# Reading an antibody interface on the ATP synthase epsilon subunit

The target is ATP synthase F1 subunit epsilon from an unclassified Spiroplasma, or possibly one domain of it: MSIKLKIITPLEIFFDDDVEIVTVKTTEGYIGILEQHIPIVANLEIAQMFVKQHKKTYKLLISSGILYSTKKEVKILTDYIEYDDKAKDHLLQLAKDRHTKMTNF

The starting binder is an antibody Fv with a heavy and a light chain: VH: EVQLVESGGGLVKPGGSLKLSCAASGFIVGHHWISWVRQTPEKRLEWVATIDNIGGDTYYPDSVKGRFTISRDNAKNSLYLQMSSLRSEDTAMYYCARLKTPFPPYLFMGYWGQGTSVTVSS VL: EIVLTQSPALMAASPGEKVTITCSVSLSIDDDELFWYQQKSETSPKPWIYGASKLNSGVPVRFSGSGSGTSYSLTISSMEAEDAATYYCQQTENFRWTFGGGTKLEIK

Here is the predicted structure of the unmutated complex.
Amino acid sequence: MSIKLKIITPLEIFFDDDVEIVTVKTTEGYIGILEQHIPIVANLEIAQMFVKQHKKTYKLLISSGILYSTKKEVKILTDYIEYDDKAKDHLLQLAKDRHTKMTNF
Amino acid sequence: EVQLVESGGGLVKPGGSLKLSCAASGFIVGHHWISWVRQTPEKRLEWVATIDNIGGDTYYPDSVKGRFTISRDNAKNSLYLQMSSLRSEDTAMYYCARLKTPFPPYLFMGYWGQGTSVTVSS
Amino acid sequence: EIVLTQSPALMAASPGEKVTITCSVSLSIDDDELFWYQQKSETSPKPWIYGASKLNSGVPVRFSGSGSGTSYSLTISSMEAEDAATYYCQQTENFRWTFGGGTKLEIK
Repeated sequence: MSIKLKIITPLEIFFDDDVEIVTVKTTEGYIGILEQHIPIVANLEIAQMFVKQHKKTYKLLISSGILYSTKKEVKILTDYIEYDDKAKDHLLQLAKDRHTKMTNF
Repeated sequence: EVQLVESGGGLVKPGGSLKLSCAASGFIVGHHWISWVRQTPEKRLEWVATIDNIGGDTYYPDSVKGRFTISRDNAKNSLYLQMSSLRSEDTAMYYCARLKTPFPPYLFMGYWGQGTSVTVSS
Repeated sequence: EIVLTQSPALMAASPGEKVTITCSVSLSIDDDELFWYQQKSETSPKPWIYGASKLNSGVPVRFSGSGSGTSYSLTISSMEAEDAATYYCQQTENFRWTFGGGTKLEIK
């Protein structure tokens, strides 16, 4: 009933735990990945992504990236990701701007 | 690898003040929630403060509220605990801890430093 | 305030024995807000079990956690010498982190 999610950025492993569902925006649209999902490789767009863990769904803002999945593991490689439980249209625009803001820290 | 290193502990008289520091490395500090937890000489663990990833929300137990302030400087990869009006019962080893994941539901302290000792004595 | 009461405060077990440590919570909590830490002398606590039953990375499979509501337990299926430590439970309801008083487990 769970799949391992590992989210990797250049500076850290952002997340490494079991989740129920990962929902991401690919260049072909949104997809949801669960345990026993057919393996897939996809390009990710700058968008909200969603992680269902412990019966709740959490919203994150992600820049572009690459998703690899197997039956038991989802691995995401991305330049920028941030937890955003208050996601709105303006926050999606800020995610695009925040790709450049990573250099200001 | 995630590392947290506390400093700034020492001996202080009741009513005094002390500022603890936590130097973080191996992760982006601004993505993660950080807590301070203390362990008394009787080996009891007591939570003293938590700050969210951007410093928007802070949380304290009643025993330290109004006397302790948690803060962060994400540019310096540092967390702080400003303690004032210190009492003998504040004597403890103080740990800086990072939550396991950058978001709820698990508010689990997944990474701990080695601690810094604070003694409040006349 | 939610109070966690651990039982027993002190126990010893022979190698190979099954060990059960309990954590009683004064008000019912979601099991996803119950955690366990292991601490050996002169070291900081180590994250051990989260969400009542999920083993943290590196924790031997002889450990398990269970429970719901007001009653939780940590179980070692077969005691080993390296398991001698103090175990603390913790709850996090409503952004309040509260620890139990600890259970010191010794090897016979």

The site lies mostly on strands of the target, where F15, V51, Y58, L60 and Y83 form a largely hydrophobic patch. At the start, the heavy CDR-H3 loop covers this patch and CDR-H1 meets target L11, E12 and F14, while the light chain reaches target D17 and H54. Residues are numbered sequentially along each chain, not by an antibody scheme.

Every structure and outcome here is computed, not measured. Each mutant adds one substitution to the running best and is compared with it.

## CDR-H2 and the flanks of the site

Heavy N53, in CDR-H2, has no steady contact with the target. Does N53V disrupt the association? No, association is predicted to improve, and this mutant becomes the running best. The valine just grazes target Y83, and light D32 gains a salt bridge with target K56. A nonpolar side chain may suit the edge of the aromatic patch, though so faint a contact is only a partial explanation.

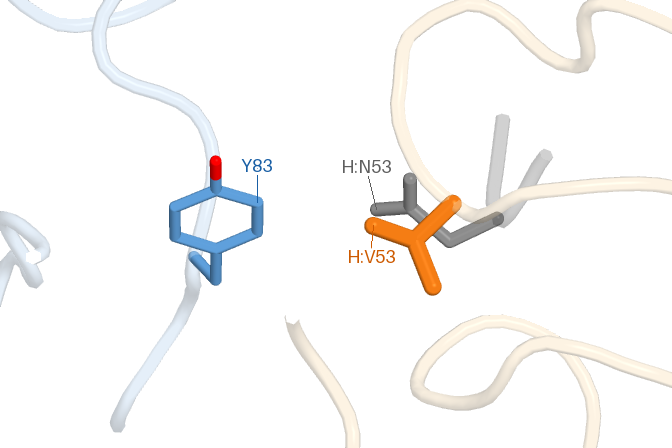
Heavy N53V near target Y83, with the old side chain in gray, the new one in orange and the target's residues in blue. In every panel, a dashed line is a polar contact in that particular model; a bond that most other predictions lack is treated as absent in the text.

Light Y50, a framework residue, packs against target D17 and hydrogen bonds to it. Does Y50R weaken the interaction? Yes, the modelled interaction is weaker. Arginine forms a salt bridge with D17, and new polar contacts appear at target H54 and D18, but the bridge from light D32 to target K56 goes. Pairing charges apparently does not make up for the tyrosine's combination of packing and hydrogen bonding.

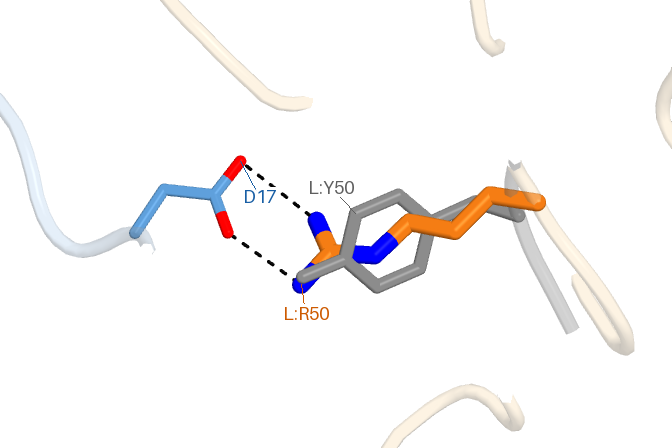
Light Y50R with target D17.

Heavy F27, in CDR-H1, only brushes target E12. Were the binder to carry F27H, how would it fare? Likely far worse than the running best, with no reliable binding pose predicted. So light a contact cannot explain this. The phenylalanine may instead support the loop, whose other residues hydrogen bond to E12, in a way the more polar histidine cannot.

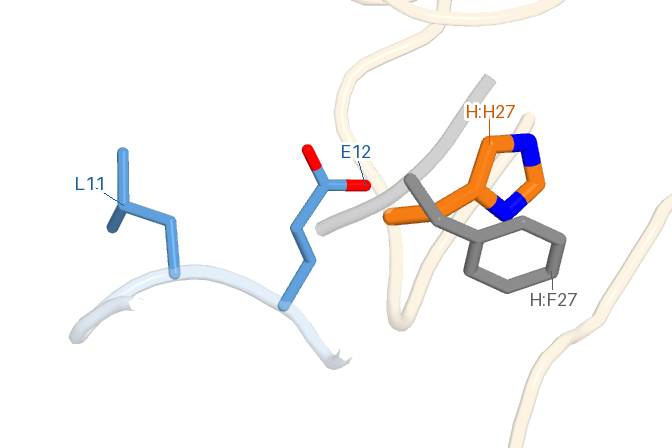
Heavy F27H with target L11 and E12.

Heavy I54, in CDR-H2, rests against target Y83. Can I order I54L without worrying about losing binding? Yes, predicted binding holds about steady, though with no gain I54 stays. Leucine makes only glancing contact with target E82 and Y83, which suggests that the exact fit here matters little.

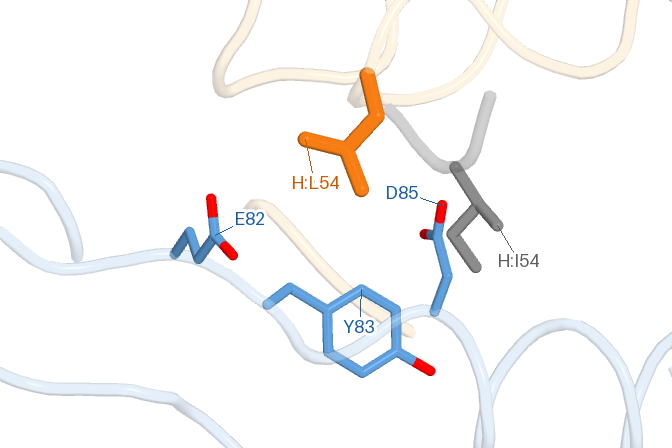
Heavy I54L with target E82, Y83 and D85, the old binder laid onto the new pose.

Back at light Y50, with its packing and hydrogen bond on target D17, would the binder bind better or worse after Y50L? Far worse, according to the prediction, which finds no convincing pose. Leucine keeps some hydrophobic bulk but has neither a ring nor a hydroxyl, so it is probably a poor partner for a carboxylate.

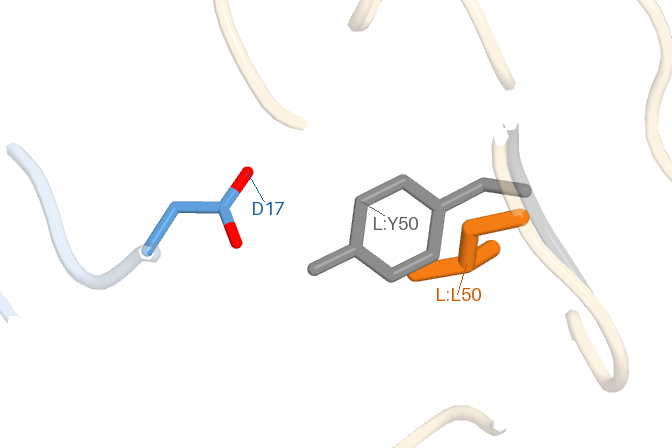
Light Y50L with target D17, the mutant laid onto the earlier design's pose.

Heavy G55, in CDR-H2, makes no lasting target contact. Does G55P disrupt the association? Yes, the computed association suffers. Proline finds no steady contact either, so the cause may lie in the backbone: glycine can adopt angles that proline cannot, and the loop may need them.

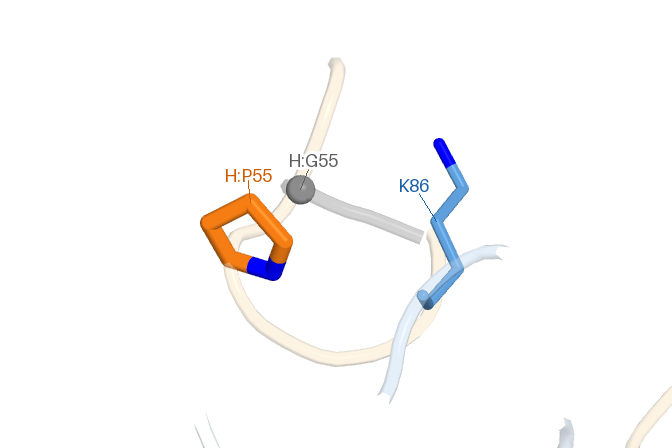
Heavy G55P with target K86.

## Along the CDR-H3 loop

Heavy Y106 leans on target Q53. Does Y106H weaken the interaction? Yes, the predicted interaction is much weaker. Histidine still packs on Q53, adds packing on target H54, and hydrogen bonds to target D17 and H54. However, light Y50 stops packing on D17 and light D32 loses its salt bridge to target K56. The new bonds may come at the expense of the light chain's fit.

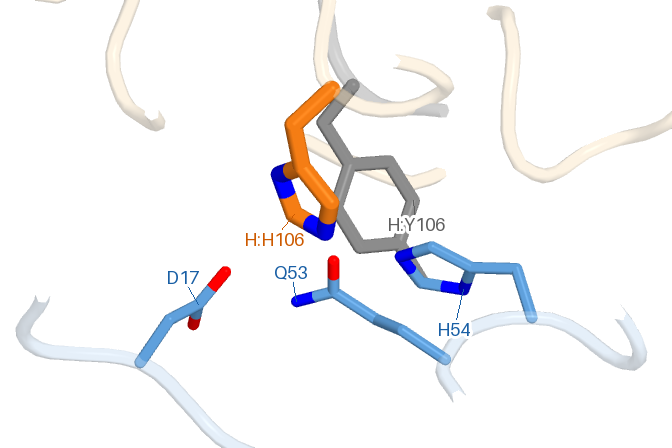
Heavy Y106H with target D17, Q53 and H54.

Next door, heavy P105 sits against target Q53 and Y58. How would a binder carrying P105F fare against the running best? Likely much worse. The phenylalanine lies against target H54 and K56 instead. Heavy P104 loses its backbone hydrogen bond to Y58, heavy Y106 leaves Q53, and light D32 no longer packs on H54. The ring seems too large for the spot and probably displaces its neighbors.

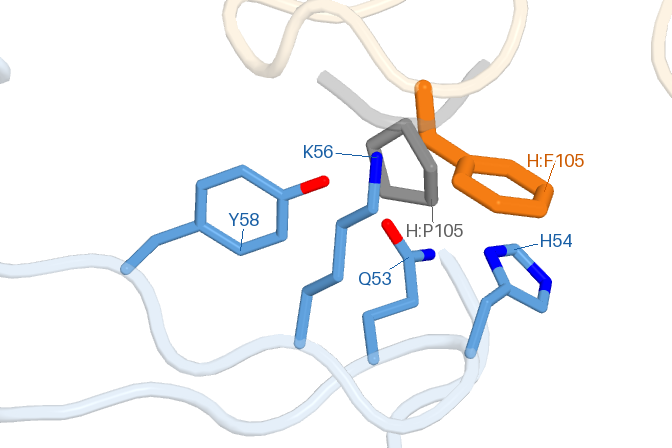
Heavy P105F with target Q53, H54, K56 and Y58.

Can I order P105A, at that same heavy proline on target Q53 and Y58, without losing binding? Yes, binding is expected to improve, and the substitution joins heavy N53V in the running best. Alanine keeps both packing contacts and makes a backbone hydrogen bond to Y58, while the one from heavy P104 disappears, as does the salt bridge from light D32 to target K56. Alanine probably suits because it is small enough to fit and, unlike proline, has a backbone NH to offer.

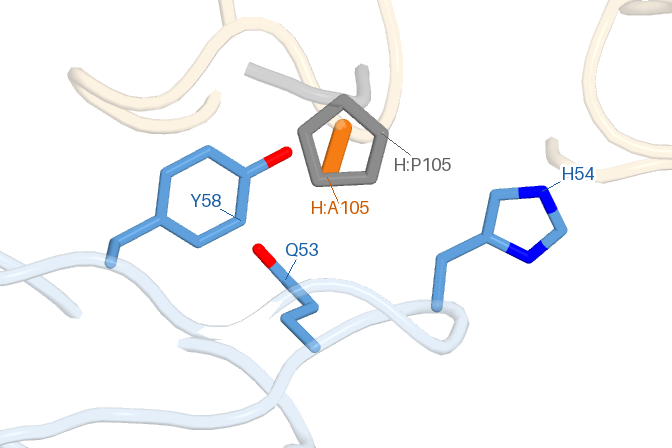
Heavy P105A with target Q53, H54 and Y58.

Heavy P102 lies against target F14 and F15. Would the binder bind better or worse after P102Q? Much worse, it appears, as the prediction no longer settles on a trustworthy pose. Proline offers these aromatic residues a compact nonpolar surface and stiffens the loop. A flexible, polar glutamine plausibly gives up both advantages.

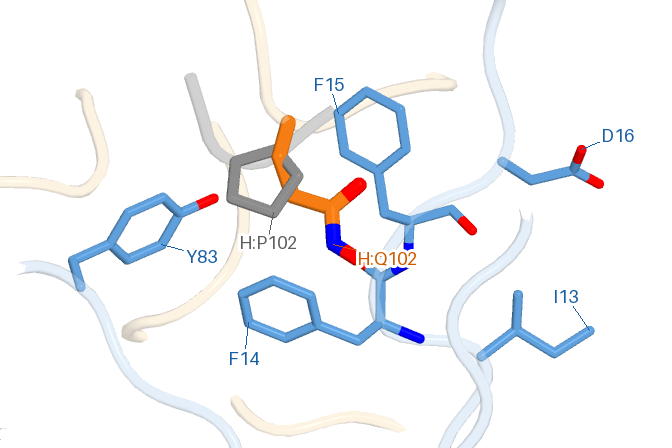
Heavy P102Q with target I13, F14, F15, D16 and Y83.

## The light chain and heavy CDR-H1

Light D32, in CDR-L1, packs against target H54 and hydrogen bonds to it. Does D32N disrupt the association? No, the prediction has association strengthening, and the substitution is carried forward. Asparagine keeps the packing but not the hydrogen bond, so the contacts do not explain the gain. One possibility is that a neutral amide costs less to shield from water than a carboxylate.

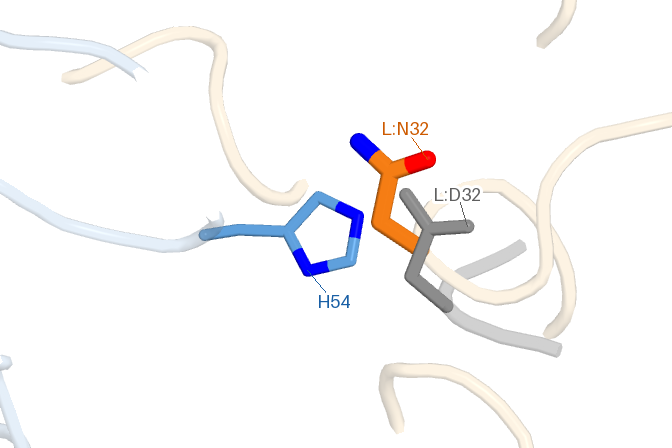
Light D32N with target H54.

Light Y50 still holds target D17 through packing and a hydrogen bond. Does Y50S weaken the interaction? Yes, by a wide margin in the prediction. Serine has no steady target contact, and heavy A105 stops packing on target Q53. Light N32 gains a hydrogen bond to the backbone of target H54, and light K54 gains packing and a salt bridge with target D18, but these do not compensate. Serine's hydroxyl probably sits too close to the backbone to reach D17.

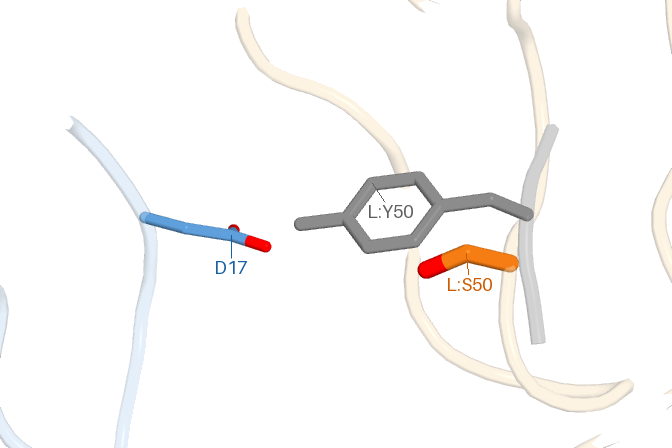
Light Y50S with target D17.

Heavy I34, in CDR-H1, has no regular contact with the target. If the binder carried I34T, how would it fare? Likely on par with the running best, which keeps I34. Threonine stays out of the interface too, and its similar branched shape may be enough to preserve the local structure.

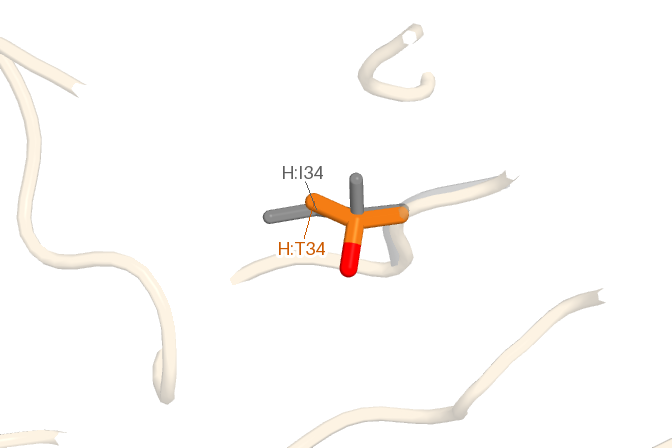
Heavy I34T, with no target residue close enough to be drawn.

## The hydrophobic patch and its surroundings

Heavy P104 nestles against target Y58 and Y83. Can I order P104S without worrying about binding? No, predicted binding drops sharply. Serine hydrogen bonds to target Q53 and, through its backbone, to Y58, but packs on neither tyrosine. The rest of the loop trades contacts: it gains some at target F14, Q53 and H54, while heavy T101, P102 and A105 lose their packing on target D17, F15 and Y58 respectively. The proline likely both fits the tyrosines and holds the loop in shape.

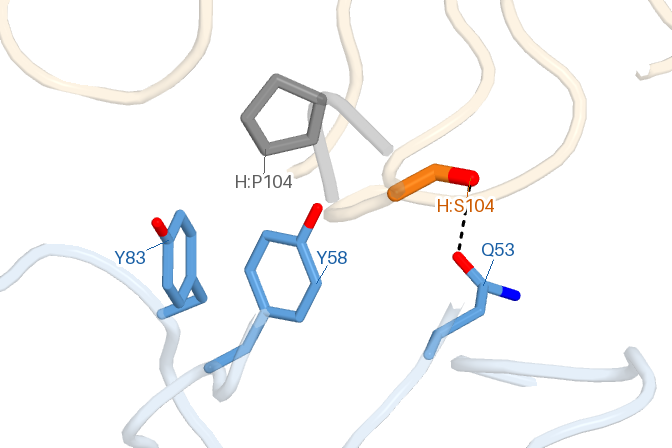
Heavy P104S with target Q53, Y58 and Y83.

Heavy F103 spans the patch, touching target F15, V51, Y58, L60 and Y83. Would the binder bind better or worse after F103V? Neither: predicted binding is similar, and the running best keeps F103. Valine reaches only Y58 and Y83, and the pose shifts. The binder may be resettling around a smaller side chain that is still nonpolar.

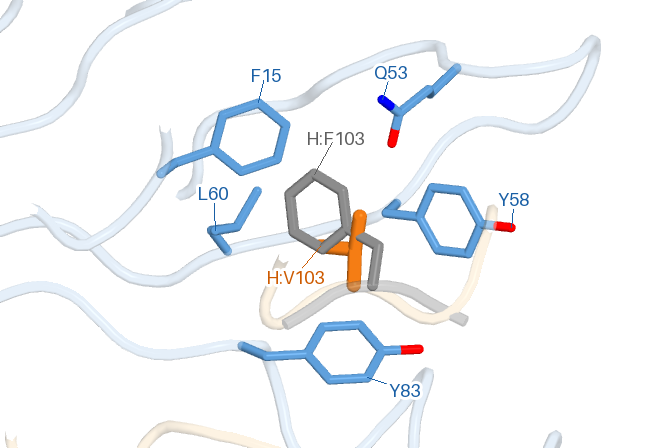
Heavy F103V with target F15, Q53, Y58, L60 and Y83, the old binder laid onto the new pose.

Does F103E, replacing the same heavy phenylalanine on that patch, disrupt the association? Yes, severely in the prediction, which yields no dependable pose. Glutamate would put a charge against nonpolar side chains, where giving up its water is costly. Taken with the valine result, this suggests that hydrophobic character matters more here than size.

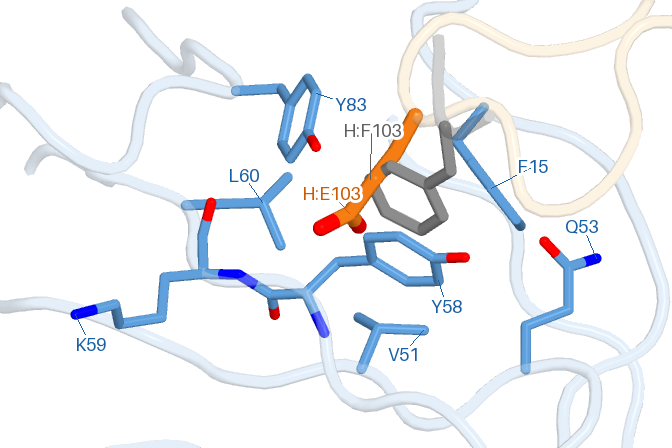
Heavy F103E with target F15, V51, Q53, Y58, K59, L60 and Y83, the mutant laid onto the earlier design's pose.

Beside the patch, light Y50 remains packed on target D17 and hydrogen bonded to it. Does Y50T weaken the interaction? Yes, the computed interaction is far weaker. Threonine keeps no steady contact, although light K54 now forms a salt bridge with D17. Heavy Y106 swaps its packing on target Q53 for a hydrogen bond to target H54, and heavy F103 picks up Q53. As with serine, a short hydroxyl side chain seems unable to stand in for tyrosine.

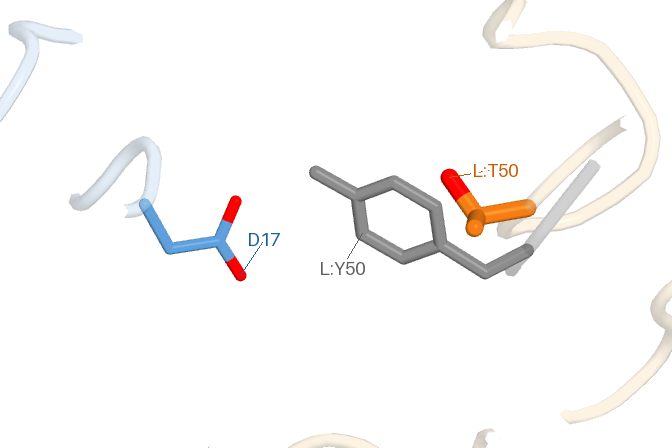
Light Y50T with target D17.

Heavy V53 now packs against target Y83. Were the binder to carry V53L, how would it fare? Likely about as well as the running best, so valine stays. Leucine packs on Y83 too, suggesting that this edge accepts aliphatic side chains of either size.

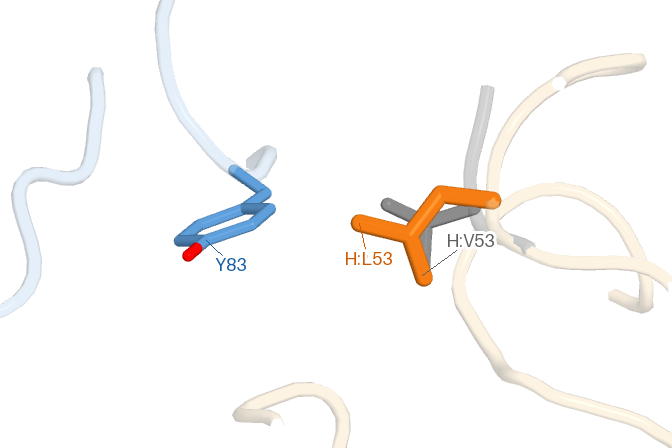
Heavy V53L with target Y83.

## The whole interface

The best design overall carries heavy N53V, heavy P105A and light D32N. It is predicted to bind far better than the starting antibody, and its interface is modelled with confidence.

Its sequence is: VH: EVQLVESGGGLVKPGGSLKLSCAASGFIVGHHWISWVRQTPEKRLEWVATIDVIGGDTYYPDSVKGRFTISRDNAKNSLYLQMSSLRSEDTAMYYCARLKTPFPAYLFMGYWGQGTSVTVSS VL: EIVLTQSPALMAASPGEKVTITCSVSLSIDDNELFWYQQKSETSPKPWIYGASKLNSGVPVRFSGSGSGTSYSLTISSMEAEDAATYYCQQTENFRWTFGGGTKLEIK

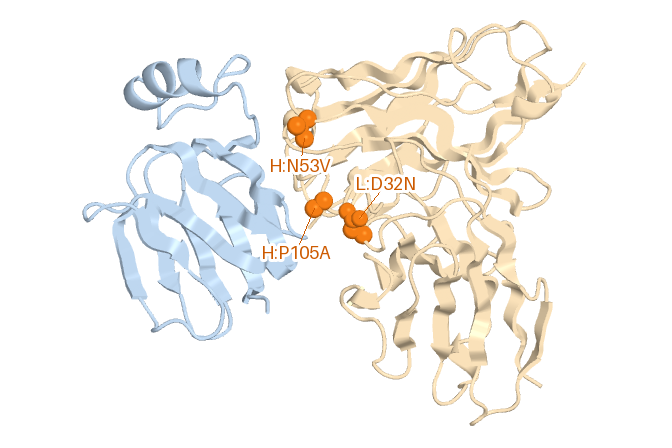
The whole final complex, with the target in pale blue, the binder in pale orange and the side chains that differ from the start as orange spheres.

The predictions favor a compact, nonpolar CDR-H3 tip on the target's hydrophobic patch. That means prolines at heavy 102 and 104, against target F14 and F15 and target Y58 and Y83 respectively, and a hydrophobic residue at heavy 103, where valine does about as well as phenylalanine. Heavy 105 does best with a small side chain and a backbone free to bond to Y58. At the edge, valine or leucine at heavy 53 suits Y83.

On the polar flank, the predictions favor tyrosine at light 50 for target D17, tyrosine at heavy 106 for target Q53 and H54, and neutral asparagine at light 32 beside H54. Across the site, heavy I28, H31 and H32 hydrogen bond to target E12, though none was varied. Heavy F27 and G55 appear worth keeping despite little or no contact, perhaps for loop shape.

The predictions disfavor polar or charged side chains at heavy 102 to 104, a bulky ring at heavy 105, and every replacement tried for light Y50. They also warn against chasing hydrogen bonds and salt bridges for their own sake, since mutants that gain them while losing existing packing repeatedly fare worse.